Designing a nanobody against ribosomal protein L22

The surface this nanobody covers on 60S ribosomal protein L22, from a Candidatus Helarchaeota archaeon, consists of strands bearing hydrophobic and acidic side chains, nearby loops and the edge of a helix. All structures and binding effects described here come from computation rather than experiment.

Target: MAEDSERDVSVSYVIDADHLTWVEDRLVDELGTFVEERLPAGSVVDRSGKNVLIGFTENRINKRQLKTFLKKFLHKFEIKEKFRVISTADEEFKIQKRKGLDFREL

Starting nanobody: QVQLQESGGGSVQAGGSLKLSCAASGRTNYLANMGWFRQAPGQDREFVATILARSNPDYADSVKGRFTISRDNAKNTGYLQMNSLKPEDTAVYYCAASRLFYPRSRSDFDYWGQGTQVTVSS

Here is the predicted structure of the unmutated complex.
């Protein structure tokens, strides 16, 4: 059974990391670890399928802060050219694989 | 709008084994936990096992050492390997899923499959 400090923690944010698995499945676990290290004490991060799920006990971060962490992840793992961070719902992001060259780079 | 579908049930002699599967479809991205419950005739639905992807599984005392819960993250599918089956294990087995990281009771599970029959004869 769950311990007192972890009871009733519900999913607050979902990061859809499906496209990361097209490169390497382990990147989803790396994403989870990277984000967890930067969240407030008492935060829960876990993987469910191709998603990274985040829950909070007391202190939560806002969506803008989370987006910043996701962009930093892409930079640290040198995959910023391959992926972008998209907001797909109120409390959801997708790490989406870029399609070829950006049509607007010229 | 999650749908859970169990499979793998059937009849087996005492001491035998079965492996149940639970396929999740629909809006599965918010599910933090997956588990199994069972219900024998005339009894309440009882907890069997739960699993988080990064946590150790949790089991009812009556099945520890005989049952193993697992998950295939790539297929959104959970499994219950049932070994050393006893007549007491005869029940309808239900897959369940929750948005809670650490569900503590049946009421913490939001989604349920329709069940699969397991029958263990002497």
């Amino acid at each position: 059974m769950a311990e007192d400090s972890e009871r009733d923690v519900s999913v607050s944010y979902v990061i859809d990391a499906d496209h990361l698995t097209w490169v390497e499945d382990r990147l989803v676990d790396e994403l989870g670890t990277f984000v967890e290290e930067r969240l407030p004490a008492g935060s829960v991060v876990d993987r469910s399928g191709k998603n990274v799920l985040i829950g909070f006990t007391e202190n939560r971060i806002n969506k803008r802060q989370l987006k910043t962490f996701l962009k930093k992840f892409l930079h640290k793992f040198e995959i910023k050219e391959k992926f972008r961070v998209i907001s797909t719902a109120d409390e959801e992001f997708k790490i989406q694989k870029r399609k070829g060259l950006d049509f607007r780079e010229l | 709008q999650v749908q859970l579908q169990e499979s793998g049930g059937g009849s087996v002699q005492a001491g035998g084994s079965l492996k149940l599967s639970c396929a999740a479809s629909g809006r599965t991205n918010y599910l933090a936990n997956m588990g199994w419950f069972r219900q024998a005739p005339g009894q309440d639905r009882e907890f069997v096992a739960t699993i988080l992807a990064r946590s150790n599984p949790d089991y009812a005392d009556s099945v520890k050492g005989r049952f193993t819960i697992s998950r295939d993250n790539a297929k959104n599918t959970g499994y219950l390997q049932m070994n050393s089956l006893k007549p007491e294990d005869t029940a309808v087995y239900y897959c369940a899923a929750s948005r809670l990281f650490y569900p503590r009771s049946r009421s913490d599970f939001d989604y349920w499959g329709q069940g699969t029959q397991v029958t263990v004869s002497s």

Numbering is sequential along each chain and follows no antibody scheme. Each step mutates the current lead, initially the starting nanobody.

Problem 1. Is the L100V, F101R variant a stronger predicted binder than the current lead?

Solution. No, far weaker. In the binder's CDR3 loop, L100 rests on target S10, while F101 nestles among target V9, V11, V44 and L53 and makes a backbone hydrogen bond to V9. The variant cannot be placed reliably, perhaps because charged arginine suits this greasy patch poorly.

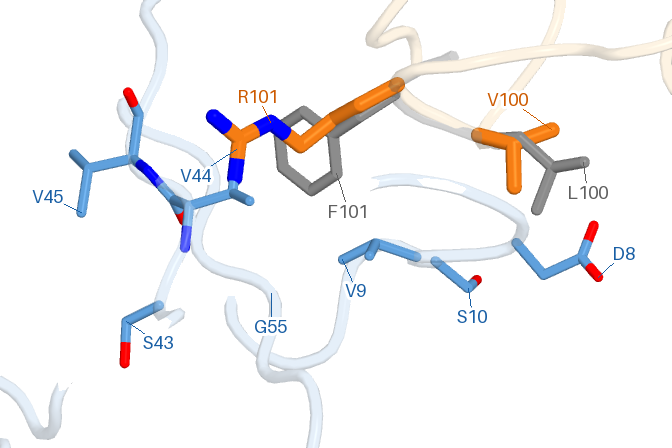
L100V and F101R overlaid on the earlier pose near target V9, S10 and V44, with old side chains gray, new ones orange and target residues blue. In every panel, a dashed line is a polar contact in that particular model; the text goes by what most predictions agree on, which may be fewer bonds.

Problem 2. Would the L100R, F101N variant be expected to bind less well?

Solution. Yes, much weaker binding is predicted. The same two hydrophobic side chains turn polar, and no dependable pose emerges. Asparagine probably cannot cover the valines as a phenyl ring does.

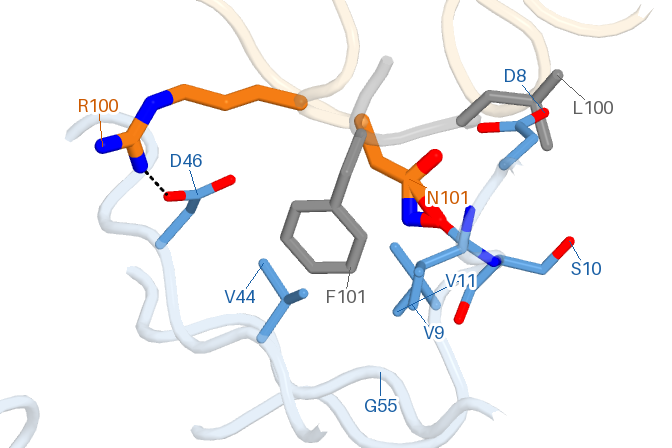
L100R and F101N near target V9, S10 and V44.

Problem 3. Suppose R99F and R104N are present. Is a poorer binder expected?

Solution. Yes, a poorer one. In the lead's CDR3, R99 pairs its backbone with target V11, and R104 lies against target R7. Losing two positive charges may hurt on an acidic surface, though the new contacts are uncertain.

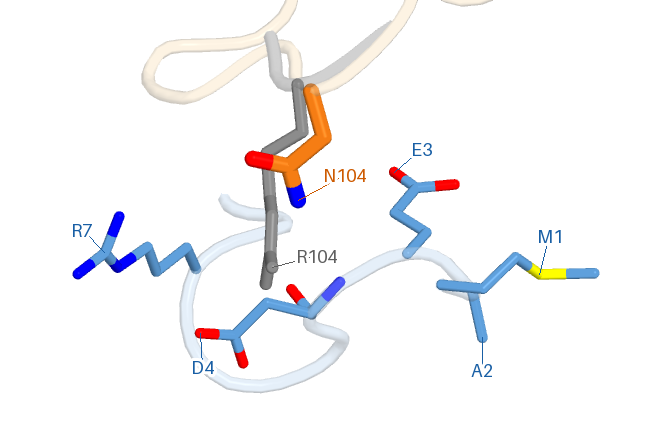
R104N near target E3, D4 and R7.

Problem 4. Is modelled binding better or worse after A32G and L100W?

Solution. Much worse, apparently, with no settled pose. Binder A32, in CDR1, only grazes target V11 and L53. Glycine may loosen that loop, or tryptophan may be too bulky beside target S10.

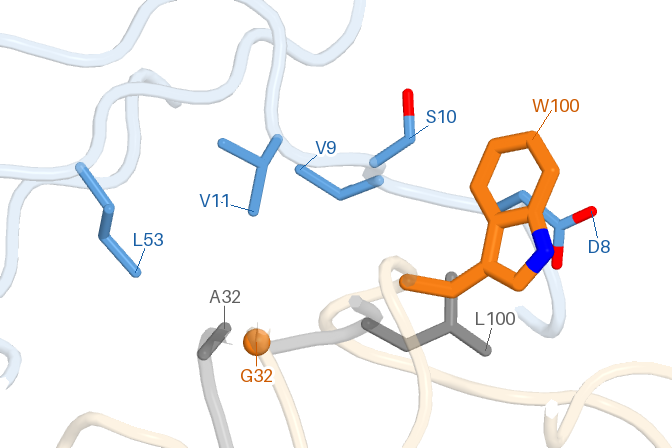
A32G and L100W near target S10, V11 and L53.

Problem 5. Before ordering the Y102L, R104P variant, should one expect better or worse binding?

Solution. Worse; predicted binding drops sharply. Binder Y102 lays its ring against target A2, E6 and V44. The variant's placement is unclear, but leucine offers no flat ring and proline could distort CDR3.

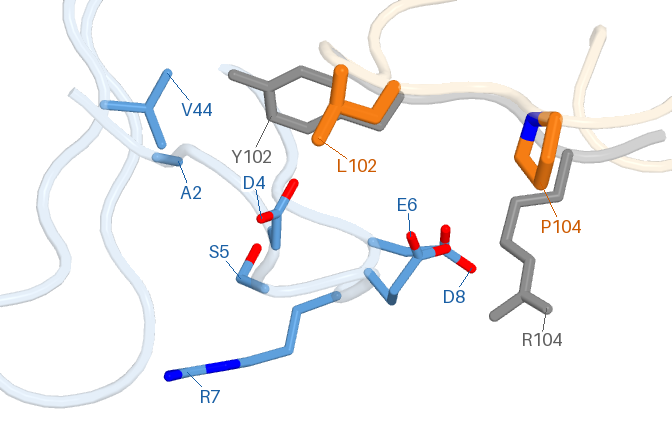
Y102L and R104P near target E6, R7 and V44.

Problem 6. Do Y30I and L31M reduce predicted binding?

Solution. Yes, they reduce it. In CDR1, Y30 leans on target V14 and hydrogen-bonds to target E92, while the L31 backbone bonds to target S48. The new pose is uncertain, but isoleucine has no hydroxyl to offer E92.

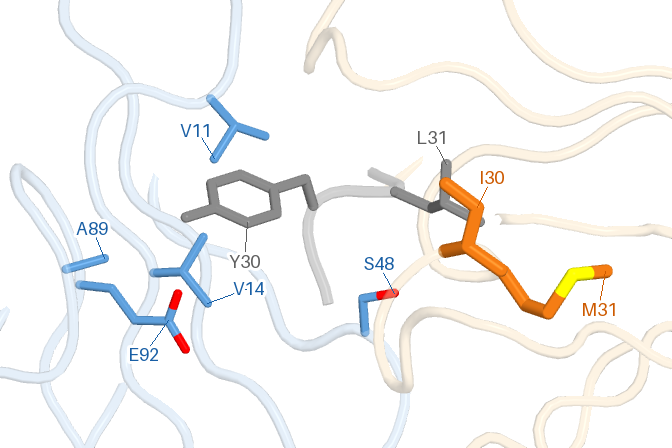
Y30I and L31M overlaid on the earlier pose near target V14, S48 and E92.

Problem 7. Is the F101W, Y102I variant computed to be a stronger binder?

Solution. No, weaker. Both original rings meet target V44, and the variant has no trustworthy pose. The loss is milder than in the earlier F101 steps, possibly because tryptophan is still aromatic, although the partner mutations differ.

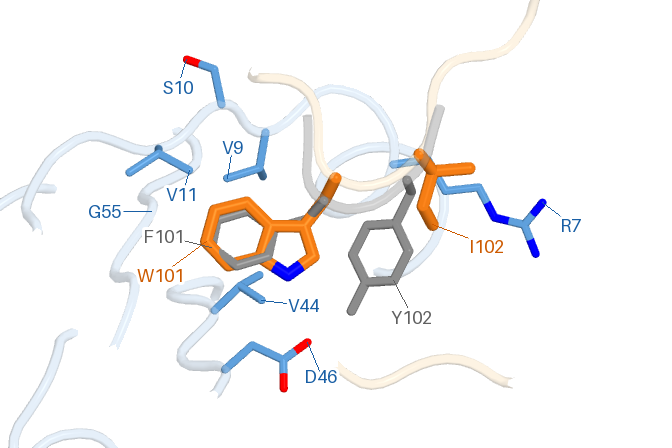
F101W and Y102I near target V9, V11 and V44.

Problem 8. Would the N29K, N56R variant be expected to bind less well?

Solution. No; better binding is predicted. Binder N29 touches target V14 and hydrogen-bonds to E92, whereas K29 forms salt bridges with both target D16 and E92. Position 56, in CDR2, has no lasting contact before or after. The new charge pairs plausibly outweigh lost CDR2 contacts with target V45, D46 and R47, but neither mutation is tested alone. Both are carried into the current lead.

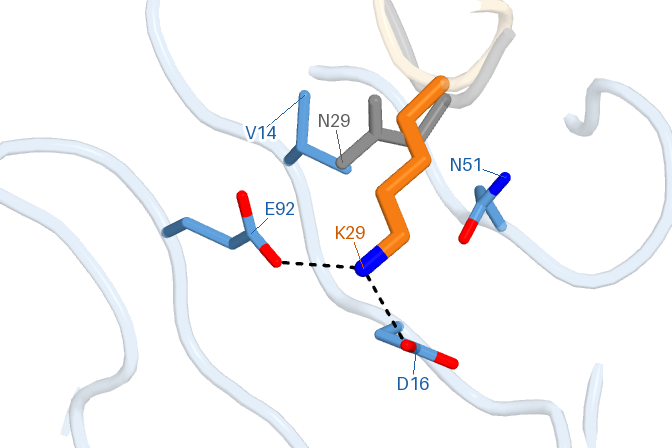
N29K near target V14, D16, N51 and E92.

Problem 9. Suppose L100G and F101L are present. Does the modelled binder become poorer?

Solution. Yes, far poorer, and its position is unresolved. Glycine removes a side chain that now meets target D8 and S10, and leucine probably fills the hydrophobic patch less fully than phenylalanine.

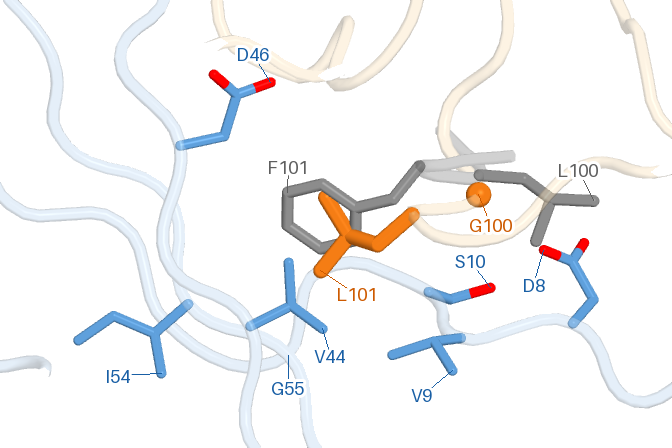
L100G and F101L near target D8, S10 and V44.

Problem 10. Is binding predicted to be better or worse after S55F and F101Y?

Solution. Far worse, with no reliable pose. Binder S55, in CDR2, merely brushes target D46, where a large nonpolar ring may fit badly. Tyrosine at 101 adds a hydroxyl that the patch may not accommodate.

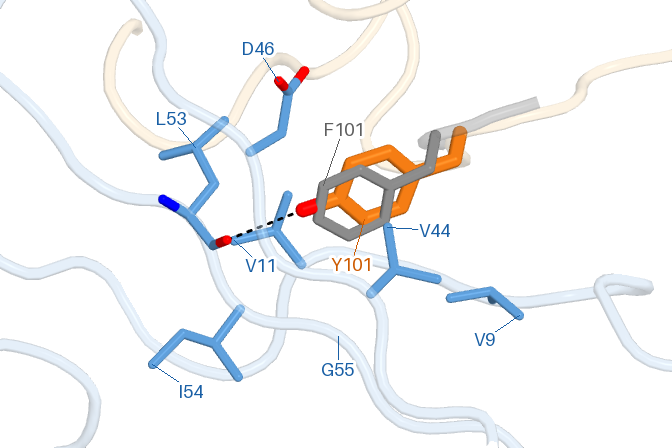
F101Y near target V9, V44 and L53.

Problem 11. If the A32Y, F101Y variant is ordered, is it expected to bind better or worse?

Solution. Worse; expected binding drops steeply. The same hydroxyl now comes with a much larger side chain beside target V11 and L53. Crowding is plausible, though no firm pose confirms it.

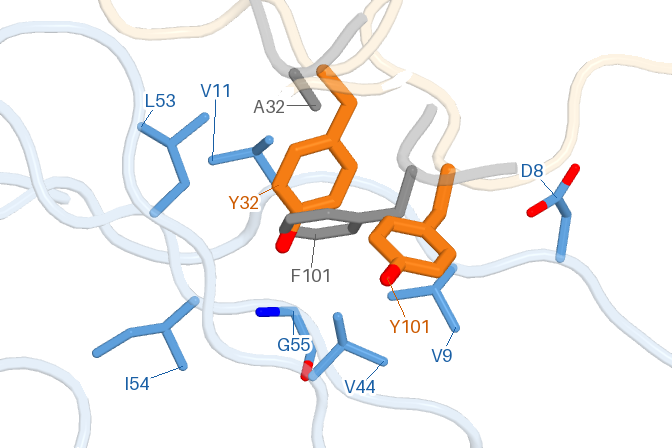
A32Y and F101Y near target V11, V44 and L53.

Problem 12. Do F101V and R104L reduce computed binding?

Solution. Yes, greatly. In the current lead, R104 forms a salt bridge with target D4, which leucine cannot make, and valine probably spans too little of the hydrophobic patch. The variant's own contacts remain undetermined.

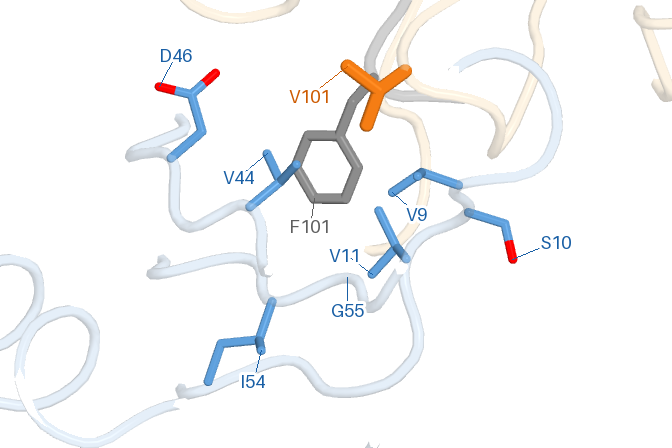
F101V near target V9, V11 and V44.

Problem 13. Is the Y30E, Y102K variant a stronger predicted binder?

Solution. No, far weaker. Binder K102 gains a salt bridge with target D4 and still meets E6, but loses the tyrosine's contact with target V44. Binder E30 only skims target V14 and loses the hydrogen bond to E92, which may repel it. One new charge pair apparently cannot repay the loss of two rings.

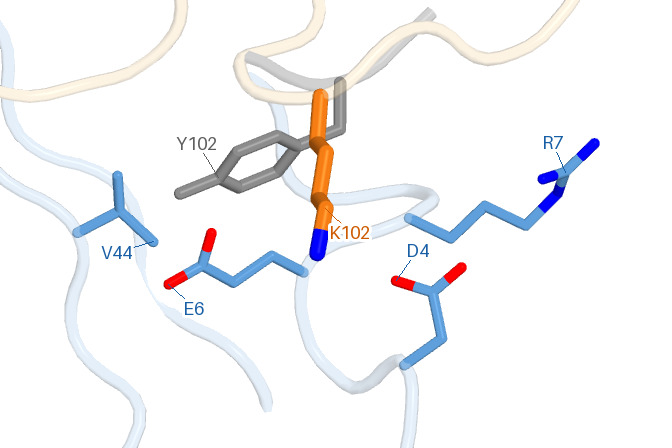
Y102K near target D4, E6 and V44.

Problem 14. Would the K29N, Y102W variant be expected to bind less well?

Solution. Yes, weaker binding is predicted. Binder W102 keeps target E6 and V44 and adds V9, but N29 trades the salt bridges to target D16 and E92 for a hydrogen bond to E92. With step 8, this suggests that the lysine matters, while tryptophan's own effect stays open.

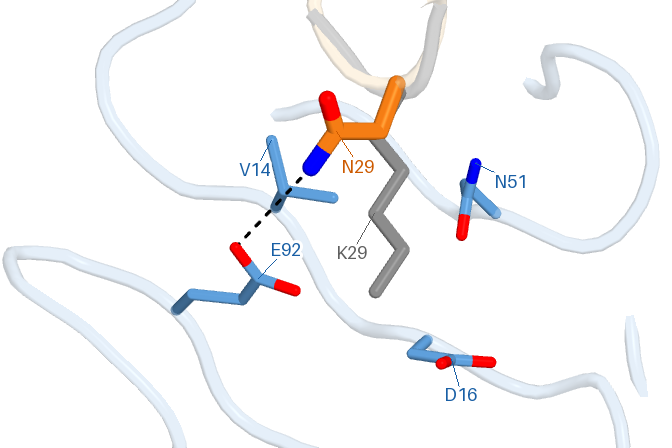
K29N near target D16, N51 and E92.

Problem 15. Suppose R54K and F101Y are present. Is a poorer binder predicted?

Solution. Yes, a much poorer one, with no clear placement. Binder R54, in CDR2, forms a salt bridge with target E36, and lysine keeps the charge with less reach. F101Y also fares very badly with its partners in steps 10 and 11, which casts suspicion on the hydroxyl without isolating it.

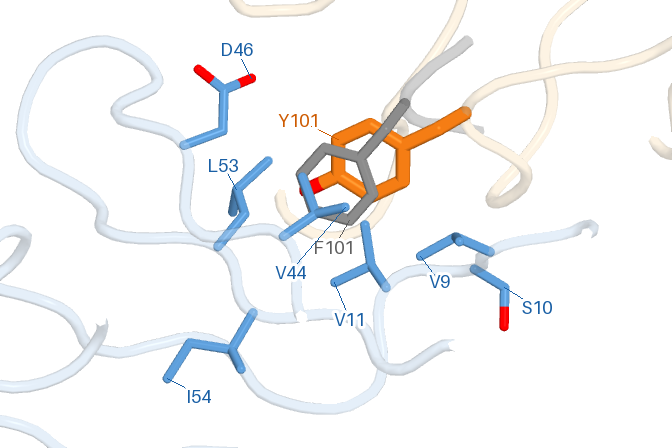
F101Y near target V11, V44 and D46.

Problem 16. Is modelled binding better or worse after L100N and F109Y?

Solution. Better. Where leucine simply rests against target D8 and S10, binder N100 hydrogen-bonds to D8, a sensible match for this polar loop. Binder 109, also in CDR3, goes from no stable contact to grazing target M1. The binder's framework residues F37 and F47 now meet M1 too, and its L52 meets target A2. The mutations' shares cannot be separated, and both join the current lead.

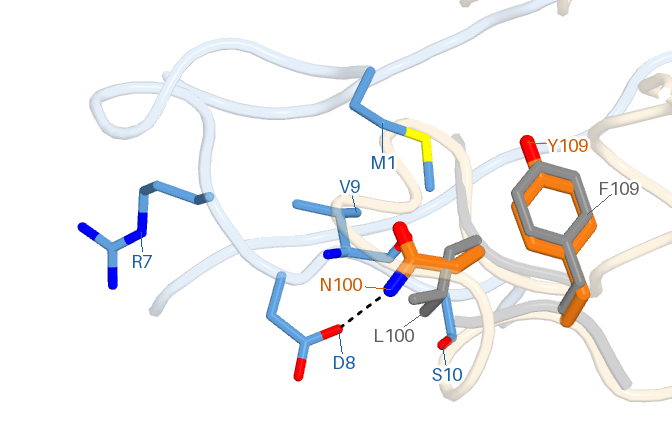
L100N and F109Y near target M1, D8 and S10.

Problem 17. Should someone ordering the Y30L, D58N variant expect better or worse binding?

Solution. Worse; predicted binding drops. Binder L30 loses the bond to target E92 and scarcely reaches V14. In CDR2, D58 hydrogen-bonds to the backbone of target M1, but N58 keeps no hold, perhaps because the chain's amino end favors a negative partner. The contacts of binder F37, F47 and L52 also disappear.

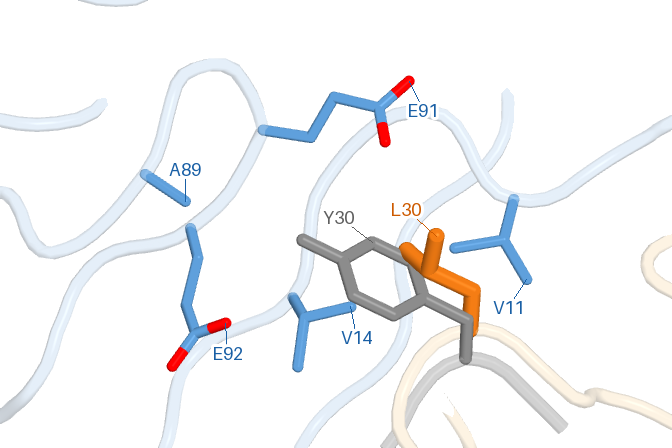
Y30L near target V11, V14 and E92.

The best design overall comes from step 16 and carries N29K, N56R, L100N and F109Y. It is predicted to bind far better than the start, with moderate confidence in the modelled interface.

Final nanobody: QVQLQESGGGSVQAGGSLKLSCAASGRTKYLANMGWFRQAPGQDREFVATILARSRPDYADSVKGRFTISRDNAKNTGYLQMNSLKPEDTAVYYCAASRNFYPRSRSDYDYWGQGTQVTVSS

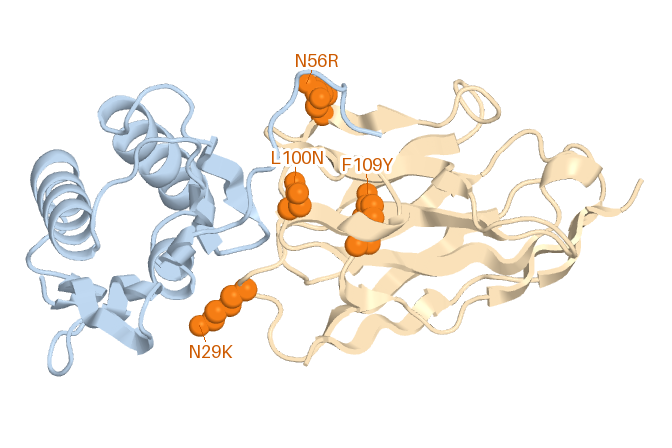
The final complex, with the target pale blue, the binder pale orange and the mutated side chains as orange spheres.

The predictions favor a binder centered on F101, set among target V9, V11, V44 and L53, with the backbones of binder 99 and 101 bonded to target V11 and V9. They also favor tyrosines at binder 30, against target V14 and E92, and at 102, against target E6 and V44.

Around that core, they favor polar partners for the target's acids: binder K29 for D16 and E92, R54 for E36, R56 for E6 in the final model, N100 for D8 and R104 beside D4. Binder D58 appears to help hold target M1. Because all mutations come in pairs, these preferences are inferences. The predictions argue against replacing F101, even with another aromatic residue, exchanging either tyrosine for an aliphatic or charged side chain, and giving up the positive charge at binder 29 or 104.